The target is CcmA from Shigella flexneri, the ATP-binding export protein of cytochrome c biogenesis.

Target sequence: MGMLEARELLCERDERTLFSGLSFTLNAGEWVQITGSNGAGKTTLLRLLTGLSRPDAGEVLWQGQPLHQVRDSYHQTLLWIGHQPGIKTRLTALENLHFYHRDGDAAQCLEALAQAGLAGFEDIPVNQLSAGQQRRVALARLWLTRATLWILDEPFTAIDVNGVDRLTQRMAQHTEQGGIVILTTHQPLNVAESKIRRISLTQTRAA

The starting design is a 73-residue helical minibinder: GRRRRRRRYDRLFSRISDYTQPFFESGQFEDDEDLAGLSTLDRLIRYLSKHFSKDDIEEMLDDILSLFLVYTQ

Co-folded model of the target and the binder:
């Protein structure tokens, strides 16, 4: 029995089938890339897996139970970083991390920012940072979260190659500790192919 | 163009965050009949829909989930 299961998912948008009969099971320690062309439903699938939206048919299960039966406990295990950074731009980088991780102390937040490549930028309001730096503020959460399941939509956007390597290393550590990482990306991952499982979405015509 | 859309997004995110905080911290919305029977995430989305347009809510769904997780974890 897997930790996260997609069972016969059907999702239609504007009379078009994005995916149908989609089934897979993810276990502890798995690092998963959702692949497919733009418009194939990658973001839609991620939203189904978070429980933000519902499939047209099928179900998502957490530890053998449909999401609606375990909502509160499931969401306690989840880190979600969507396409937009979700950052309060009038706050500093440090203040943003304290917001998202209310029980984290200042030393932990400073270390997370350093790991994300933002040492020296902690007290600068985010609206004065570059787009890539703002993305890194959101991604610093990877060093603070206690969530077992990470669902990340295009986390490498606007991130240079050194930043991608740091993030990839952190994701590898998470999976080595039994966590699950699910992501989409256009960047090639510099990780052994045996460590990454790929789930491909294919477009189908509306029936 | 892009700077205008970014500034609008940032203001919208700030406003939604400001409404989300009292939803969880006050508890006064738990007795609202319009929210009865819904999951906590659905209750939050329904509550926000009373103050923001459908288009704004749809634009911000990912961020609403992020904020929801802040208060439930």
């Amino acid at each position: 029995m897997g930790m996260l299961e997609a069972r016969e998912l059907l999702c239609e948008r504007d009379e078009r089938t994005l995916f149908s009969g989609l089934s897979f099971t993810l276990n502890a320690g798995e690092w998963v890339q959702i692949t497919g062309s733009n418009g194939a439903g990658k973001t839609t699938l991620l939203r189904l897996l978070t429980g933000l939206s519902r499939p047209d048919a099928g179900e998502v299960l957490w530890q053998g139970q449909p999401l609606h039966q375990v909502r509160d406990s499931y969401h306690q295990t989840l880190l979600w970083i969507g396409h937009q950074p979700g950052i309060k731009t009038r706050l500093t980088a440090l203040e943003n991390l304290h917001f998202y991780h209310r029980d984290g102390d200042a030393a932990q937040c400073l270390e997370a920012l350093a790991q994300a490549g933002l040492a020296g930028f902690e007290d600068i309001p985010v609206n004065q940072l570059s787009a890539g730096q703002q993305r890194r503020v959101a991604l610093a959460r990877l060093w603070l979260t206690r969530a077992t399941l990470w669902i990340l939509d295009e986390p490498f956007t606007a991130i240079d190659v050194n930043g991608v390597d740091r993030l990839t290393q952190r994701m590898a550590q998470h999976t080595e500790q039994g966590g699950i990482v699910i992501l989409t990306t256009h960047q090639p991952l510099n990780v052994a192919e045996s460590k990454i499982r790929r789930i491909s979405l294919t477009q189908t015509r509306a029936a | 163009g892009r700077r205008r859309r970014r500034r609008r997004y940032d203001r919208l995110f700030s406003r939604i965050s400001d409404y989300t905080q009292p939803f969880f911290e006050s508890g006064q919305f738990e007795d609202d009949e319009d929210l009865a029977g819904l999951s906590t995430l659905d209750r939050l989305i329904r509550y926000l829909s009373k103050h923001f347009s459908k288009d704004d809510i749809e634009e911000m769904l990912d961020d609403i989930l992020s904020l929801f997780l802040v208060y439930t974890q």

The site on the target spans helical residues such as R47, R71, H75, F99 and Y100, strand residues L78 and W80, and loop residues including L52, Q84, K88 and R102. Every structure and effect described here comes from computation, not measurement. Each variant is built on and compared with the reference, the best design so far, which is initially the starting design. Mutations are always in the binder.

Problem. Is the Y9R/S66A variant predicted to outperform the reference at binding?

Solution. No, it underperforms. In helix 1, R9 lies against target Q84 as Y9 does. In helix 3, S66 grazes target W80 and Y100, while A66 grazes only W80. Binder T40 and D42 gain polar links to target D72 and R71, so the contacts offer no clear reason for the decline.

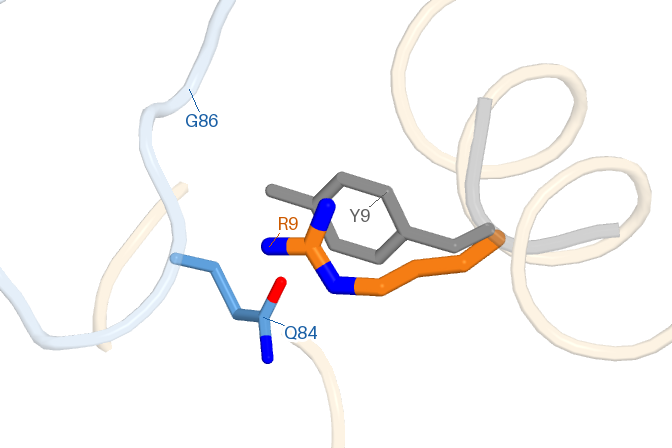
Y9R beside target Q84 and G86, with the old side chain gray, the new one orange and target residues blue. Dashes in these pictures mark polar contacts in a single prediction; the text follows the consensus of the predictions, so the two can differ.

Problem. Is the predicted effect of S39D's uncharged counterpart S39A, combined with D63N, positive, negative or null?

Solution. Strongly negative. Binder loop residue S39 hydrogen-bonds to target R71, while D63 in helix 3 only skims target Q84 and G86. The variant gives up a hydroxyl and a negative charge and cannot be placed reliably on the target. Either loss could be responsible.

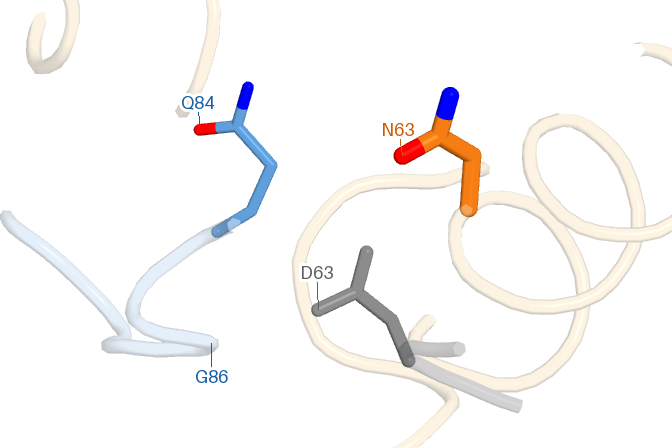
D63N near target Q84 and G86, with the variant laid onto the reference pose.

Problem. In the model, does Y9H/S17E tighten or loosen the complex?

Solution. It loosens the complex. H9 adds a hydrogen bond to target Q84, and E17 turns serine's hydrogen bond with target K88 into a salt bridge. Binder D10 and D62 gain hydrogen bonds too. These contacts do not explain the result, although polar groups generally pay a price for leaving water.

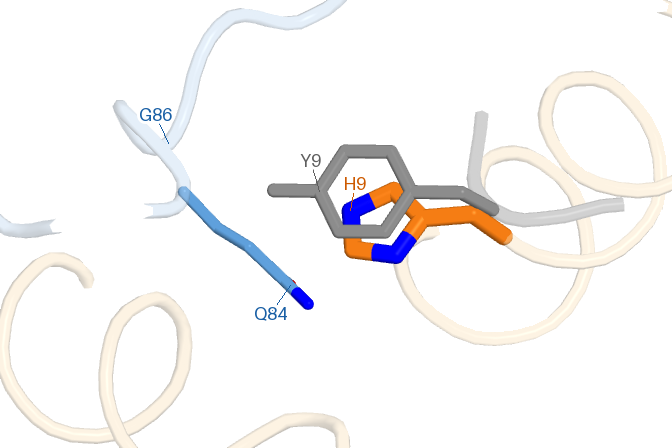
Y9H beside target Q84 and G86.

Problem. What is the predicted verdict on L67A/V70A?

Solution. Highly detrimental. In helix 3, L67 rests on target F99, and V70 on F99 and Y100. A67 still reaches F99, but A70 keeps only Y100, and binder L41 leaves target L52. Shrinking both side chains probably leaves this aromatic patch poorly covered, though their separate effects are unknown.

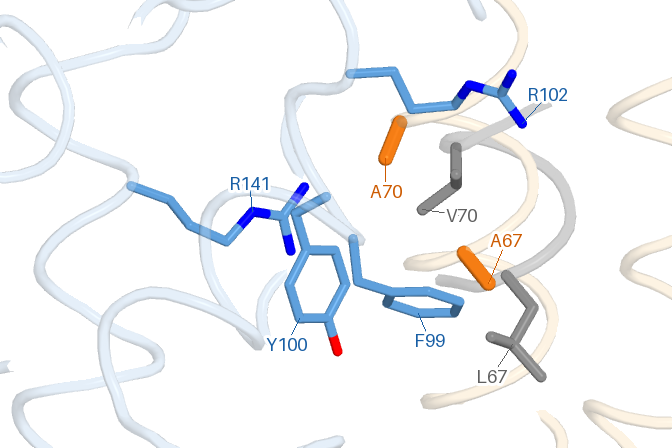
L67A and V70A with target F99, Y100, R102 and R141.

Problem. How does L61A/L69I fare in predicted binding?

Solution. Very unfavourably. Position 61 makes only glancing contact as either residue. Binder L69 sits against target H75 and L78, whereas I69 keeps only L78, and binder Q73 loses its hydrogen bond to the H75 backbone. Isoleucine branches closer to the main chain and may fit less well, but L61A could also contribute.

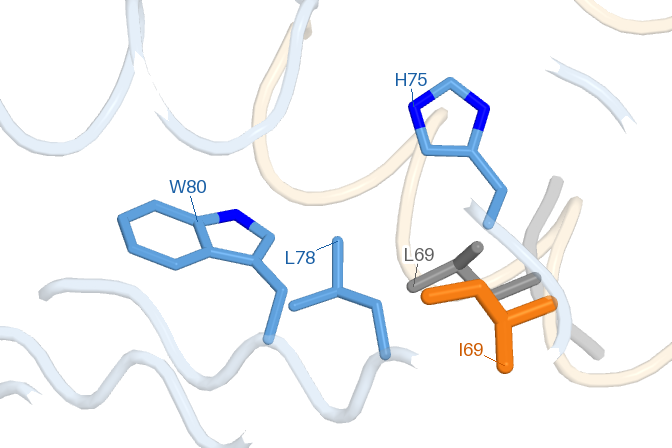
L69I with target H75, L78 and W80.

Problem. Would R6E/S39D be expected to hurt how the binder sticks to the target?

Solution. No, it likely has no real effect. In the reference, R6 in helix 1 hydrogen-bonds to target Q134, and S39 to target R71. Neither replacement holds a lasting contact, and the binder adopts a different pose, so the tie says little about either position in the original one. The reference stays.

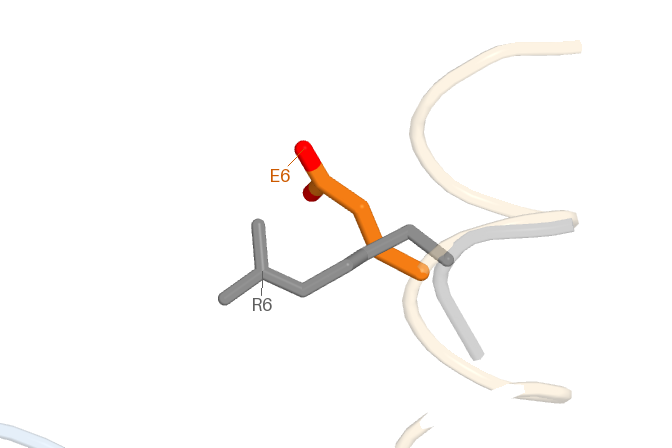
R6E, with the old binder laid onto the new pose and no target residue close enough to draw.

Problem. Does the F13I/L41Y variant outperform the reference in predicted binding?

Solution. No, it falls far short. F13 in helix 1 lies along target G86, I87 and K88, and L41 in helix 2 meets target L52. The variant has no dependable pose. Losing the flat ring at 13 or crowding position 41 with a larger side chain could each account for that.

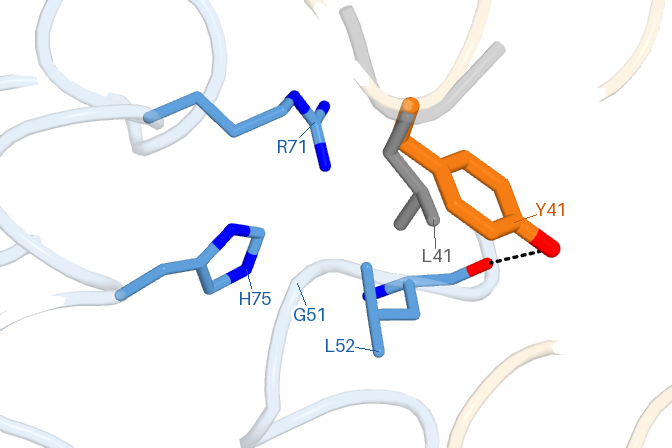
L41Y with target G51, L52, R71 and H75.

Problem. Is the effect of L67K on computed affinity positive, negative or null?

Solution. Strongly negative. Binder L67 makes a nonpolar contact with target F99, and with lysine there the model finds no convincing complex. This single mutation shows that position 67 matters, probably because a flexible, charged chain cannot reproduce leucine's packing.

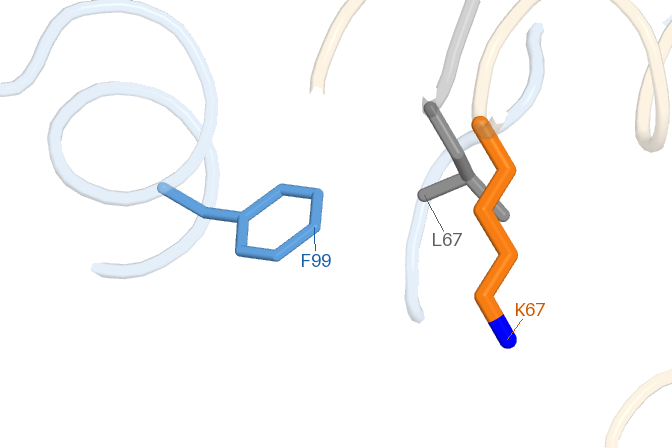
L67K beside target F99.

Problem. Does F13L/L67M tighten or loosen the modelled complex?

Solution. It loosens it greatly. Both replacements are hydrophobic, yet no reliable pose remains to show whether they keep the contacts of F13 with target G86, I87 and K88, or of L67 with target F99. Shape seems to matter as well as hydrophobicity at one or both positions.

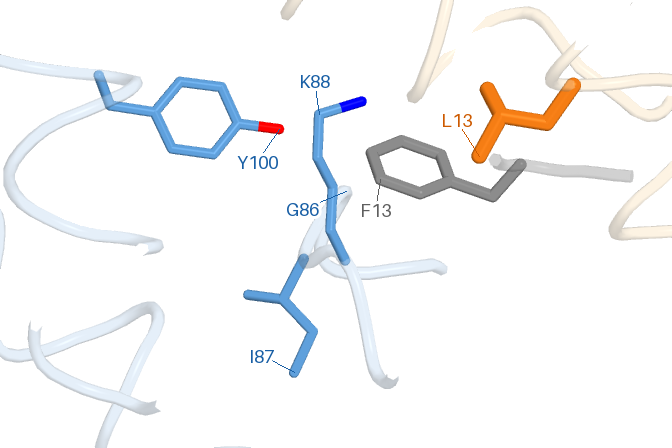
F13L with target G86, I87, K88 and Y100.

Problem. What verdict does the model give on L67P?

Solution. Highly detrimental. Leucine's contact with target F99 gives way to a complex too uncertain to interpret. Proline lacks a backbone NH and may distort helix 3. Since every variant replacing L67 fares badly, leucine's particular fit is the likely common factor.

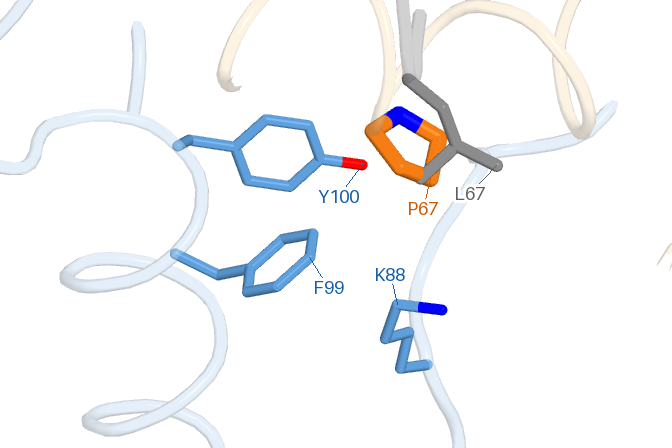
L67P with target K88, F99 and Y100.

Problem. What is the verdict on F68M?

Solution. Favourable: predicted binding improves, and this variant becomes the reference. M68 in helix 3 rests on target H75 as F68 does, and its flexible chain may adapt better than a rigid ring. Binder Y9 gains target P85, and binder T40 hydrogen-bonds to target D72. Binder D62 moves away from the like-charged target D153 but loses its backbone hydrogen bond to W80, while binder L41 shifts from target L52 to H75. Several of these shifts also occur in poorer variants, so they alone do not explain the gain.

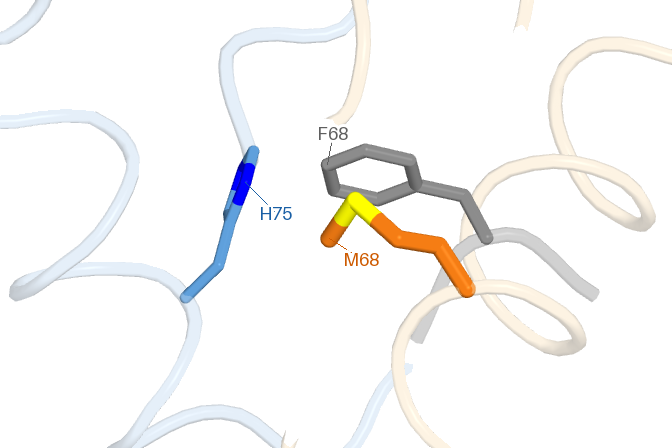
F68M beside target H75.

Problem. Would D10H/Y71Q hurt how the binder sticks to the target?

Solution. Yes, it is predicted to hurt. H10 keeps the contact that D10 makes with target T89. Binder Y71 leans on target R102, but Q71 hardly reaches it. R102 also loses its salt bridge with binder E25 and its contact with binder V70, and binder R6 releases target Q134. The tyrosine ring may help organise this area, though D10H cannot be ruled out.

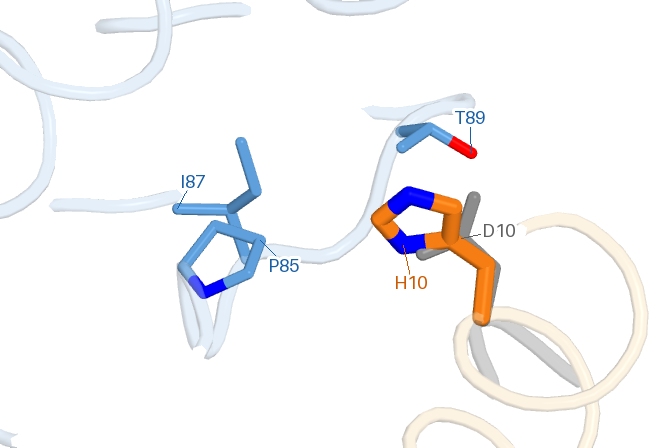
D10H with target P85, I87 and T89.

Problem. Should the R6Q/D62V variant outperform the reference at binding?

Solution. No, it is predicted to do far worse. Binder D62 in helix 3 forms a salt bridge with target R47 and both hydrogen-bonds to and packs against W80. Valine cannot supply that polar chemistry, and the variant has no trustworthy pose. D62V is the natural suspect, but R6Q also alters the partner of target Q134.

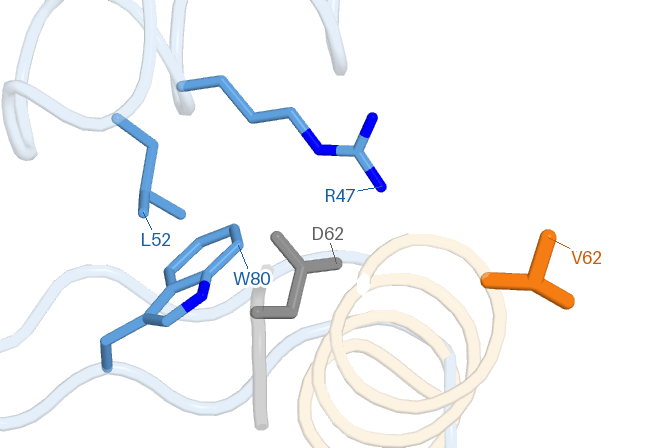
D62V near target R47, L52 and W80, with the variant laid onto the reference pose.

Problem. Is the modelled effect of L41R/D62E on affinity positive, negative or null?

Solution. Strongly negative. Again the binder cannot be placed with confidence. E62 keeps the charge that pairs with target R47 but may be too long for the space beside W80. R41 puts a charge where leucine rests on target H75. Either mutation could be the cause.

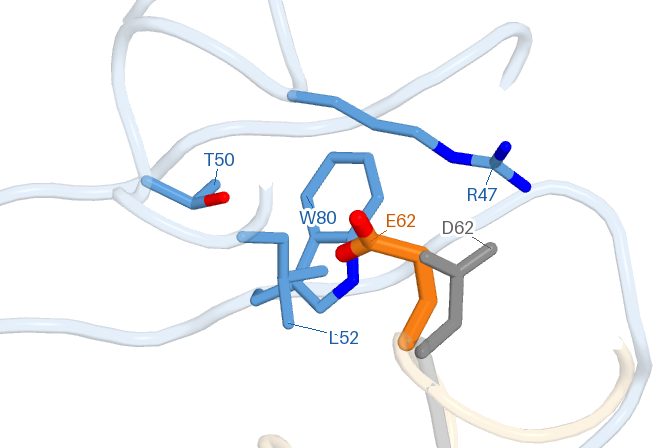
D62E near target R47, T50, L52 and W80, with the variant laid onto the reference pose.

Problem. In the model, does L61Q/V70A tighten or loosen the complex?

Solution. It tightens the complex, and both mutations join the reference. L61 only brushes target L52, whereas Q61 packs against R47 and L52, a mixed surface that may suit glutamine. Position 70 trades target R102 for F99 while keeping Y100, and binder Y71 also reaches F99. Binder D62 regains its backbone bond to target W80 and L41 returns to L52, although binder Y9 loses target P85 and G86, and E25 loses R102. Credit cannot be divided, but alanine is tolerated at 70 here, hinting that L67A drives the earlier L67A/V70A decline.

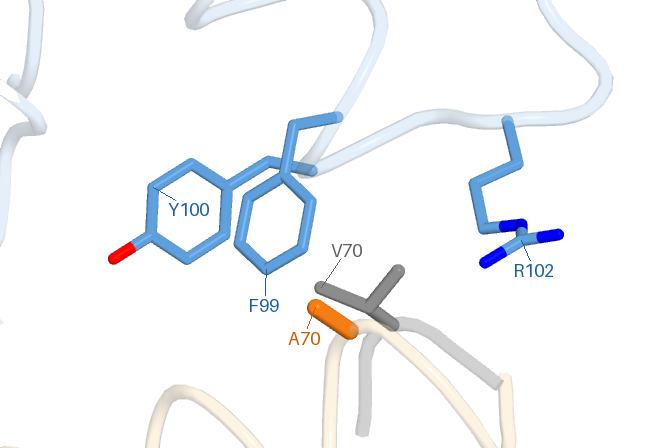
V70A with target F99, Y100 and R102.

Problem. What is the predicted verdict on S39D/I45R?

Solution. Beneficial, and both mutations are carried forward. D39 keeps serine's packing on target R71 and adds a salt bridge. I45 in helix 2 has no persistent contact, but the longer R45 lies against target L52 and hydrogen-bonds to its backbone. Binder L41 moves from target H75 to R71, and E25 pairs with target R102 again. The gains apparently outweigh the like charges near D39 (target D72) and R45 (target R71). S39D brings no improvement alongside R6E, so its value may depend on context.

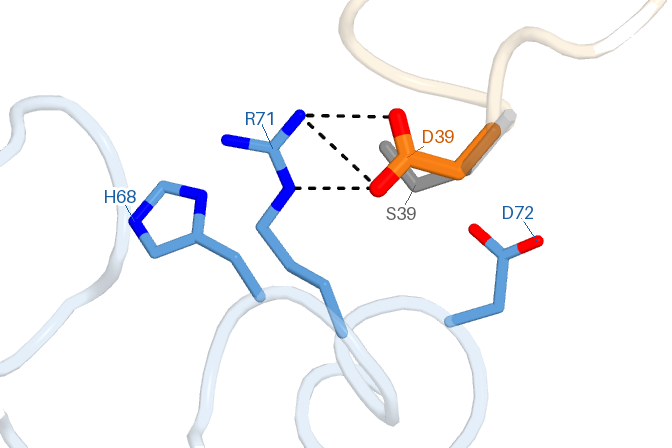
S39D with target H68, R71 and D72.

Problem. What is the verdict on M60L/D63S?

Solution. Neutral: predicted binding is about the same, and the reference stays. Position 60 has no stable target contact as either residue. D63 skims target Q84 and G86, while S63 hydrogen-bonds to the Q84 backbone. Binder D62 and S66 gain packing on target G82 and Y100, but binder F13 loses target I87, so the changes may cancel.

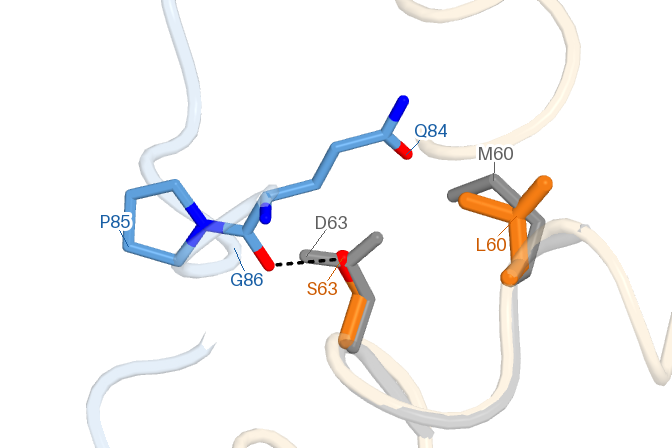
M60L and D63S with target Q84, P85 and G86.

The best design overall is the start plus S39D/I45R/L61Q/F68M/V70A. Its predicted binding is far better than the start's, and its modelled interface is confident.

Final sequence: GRRRRRRRYDRLFSRISDYTQPFFESGQFEDDEDLAGLDTLDRLRRYLSKHFSKDDIEEMQDDILSLMLAYTQ

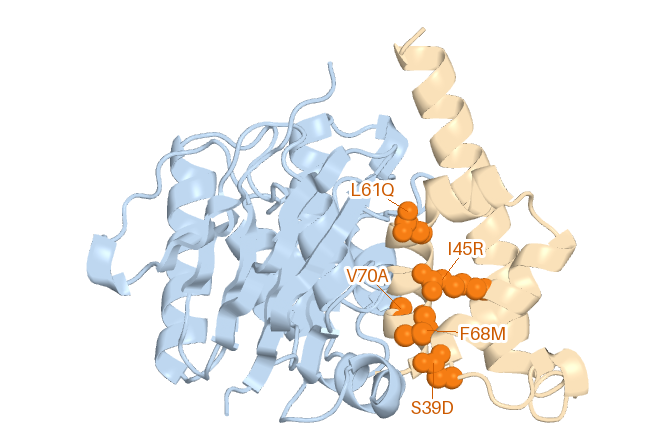
The final complex, with the target pale blue, the binder pale orange and side chains that differ from the start as orange spheres.

Against this target, the predictions favour an interface centred on binder helix 3. The clearest preferences are leucine at 67 against target F99 and methionine over phenylalanine at 68 against target H75. Paired mutations give weaker support for aspartate at 62 beside target R47 and W80, leucine at 69 on target H75 and L78, and tyrosine at 71 on target F99 and R102. Glutamine at 61 and a small alanine at 70 work well together.

Outside helix 3, the predictions favour keeping binder F13 along the target's G86–K88 loop, Y9 on target Q84 and L41 near target L52, and combining an acidic residue at 39, facing target R71, with an arginine at 45 that reaches target L52. They argue against replacing L67, against assuming that a similar residue will fit a packed position, and against judging a design by added hydrogen bonds or salt bridges alone.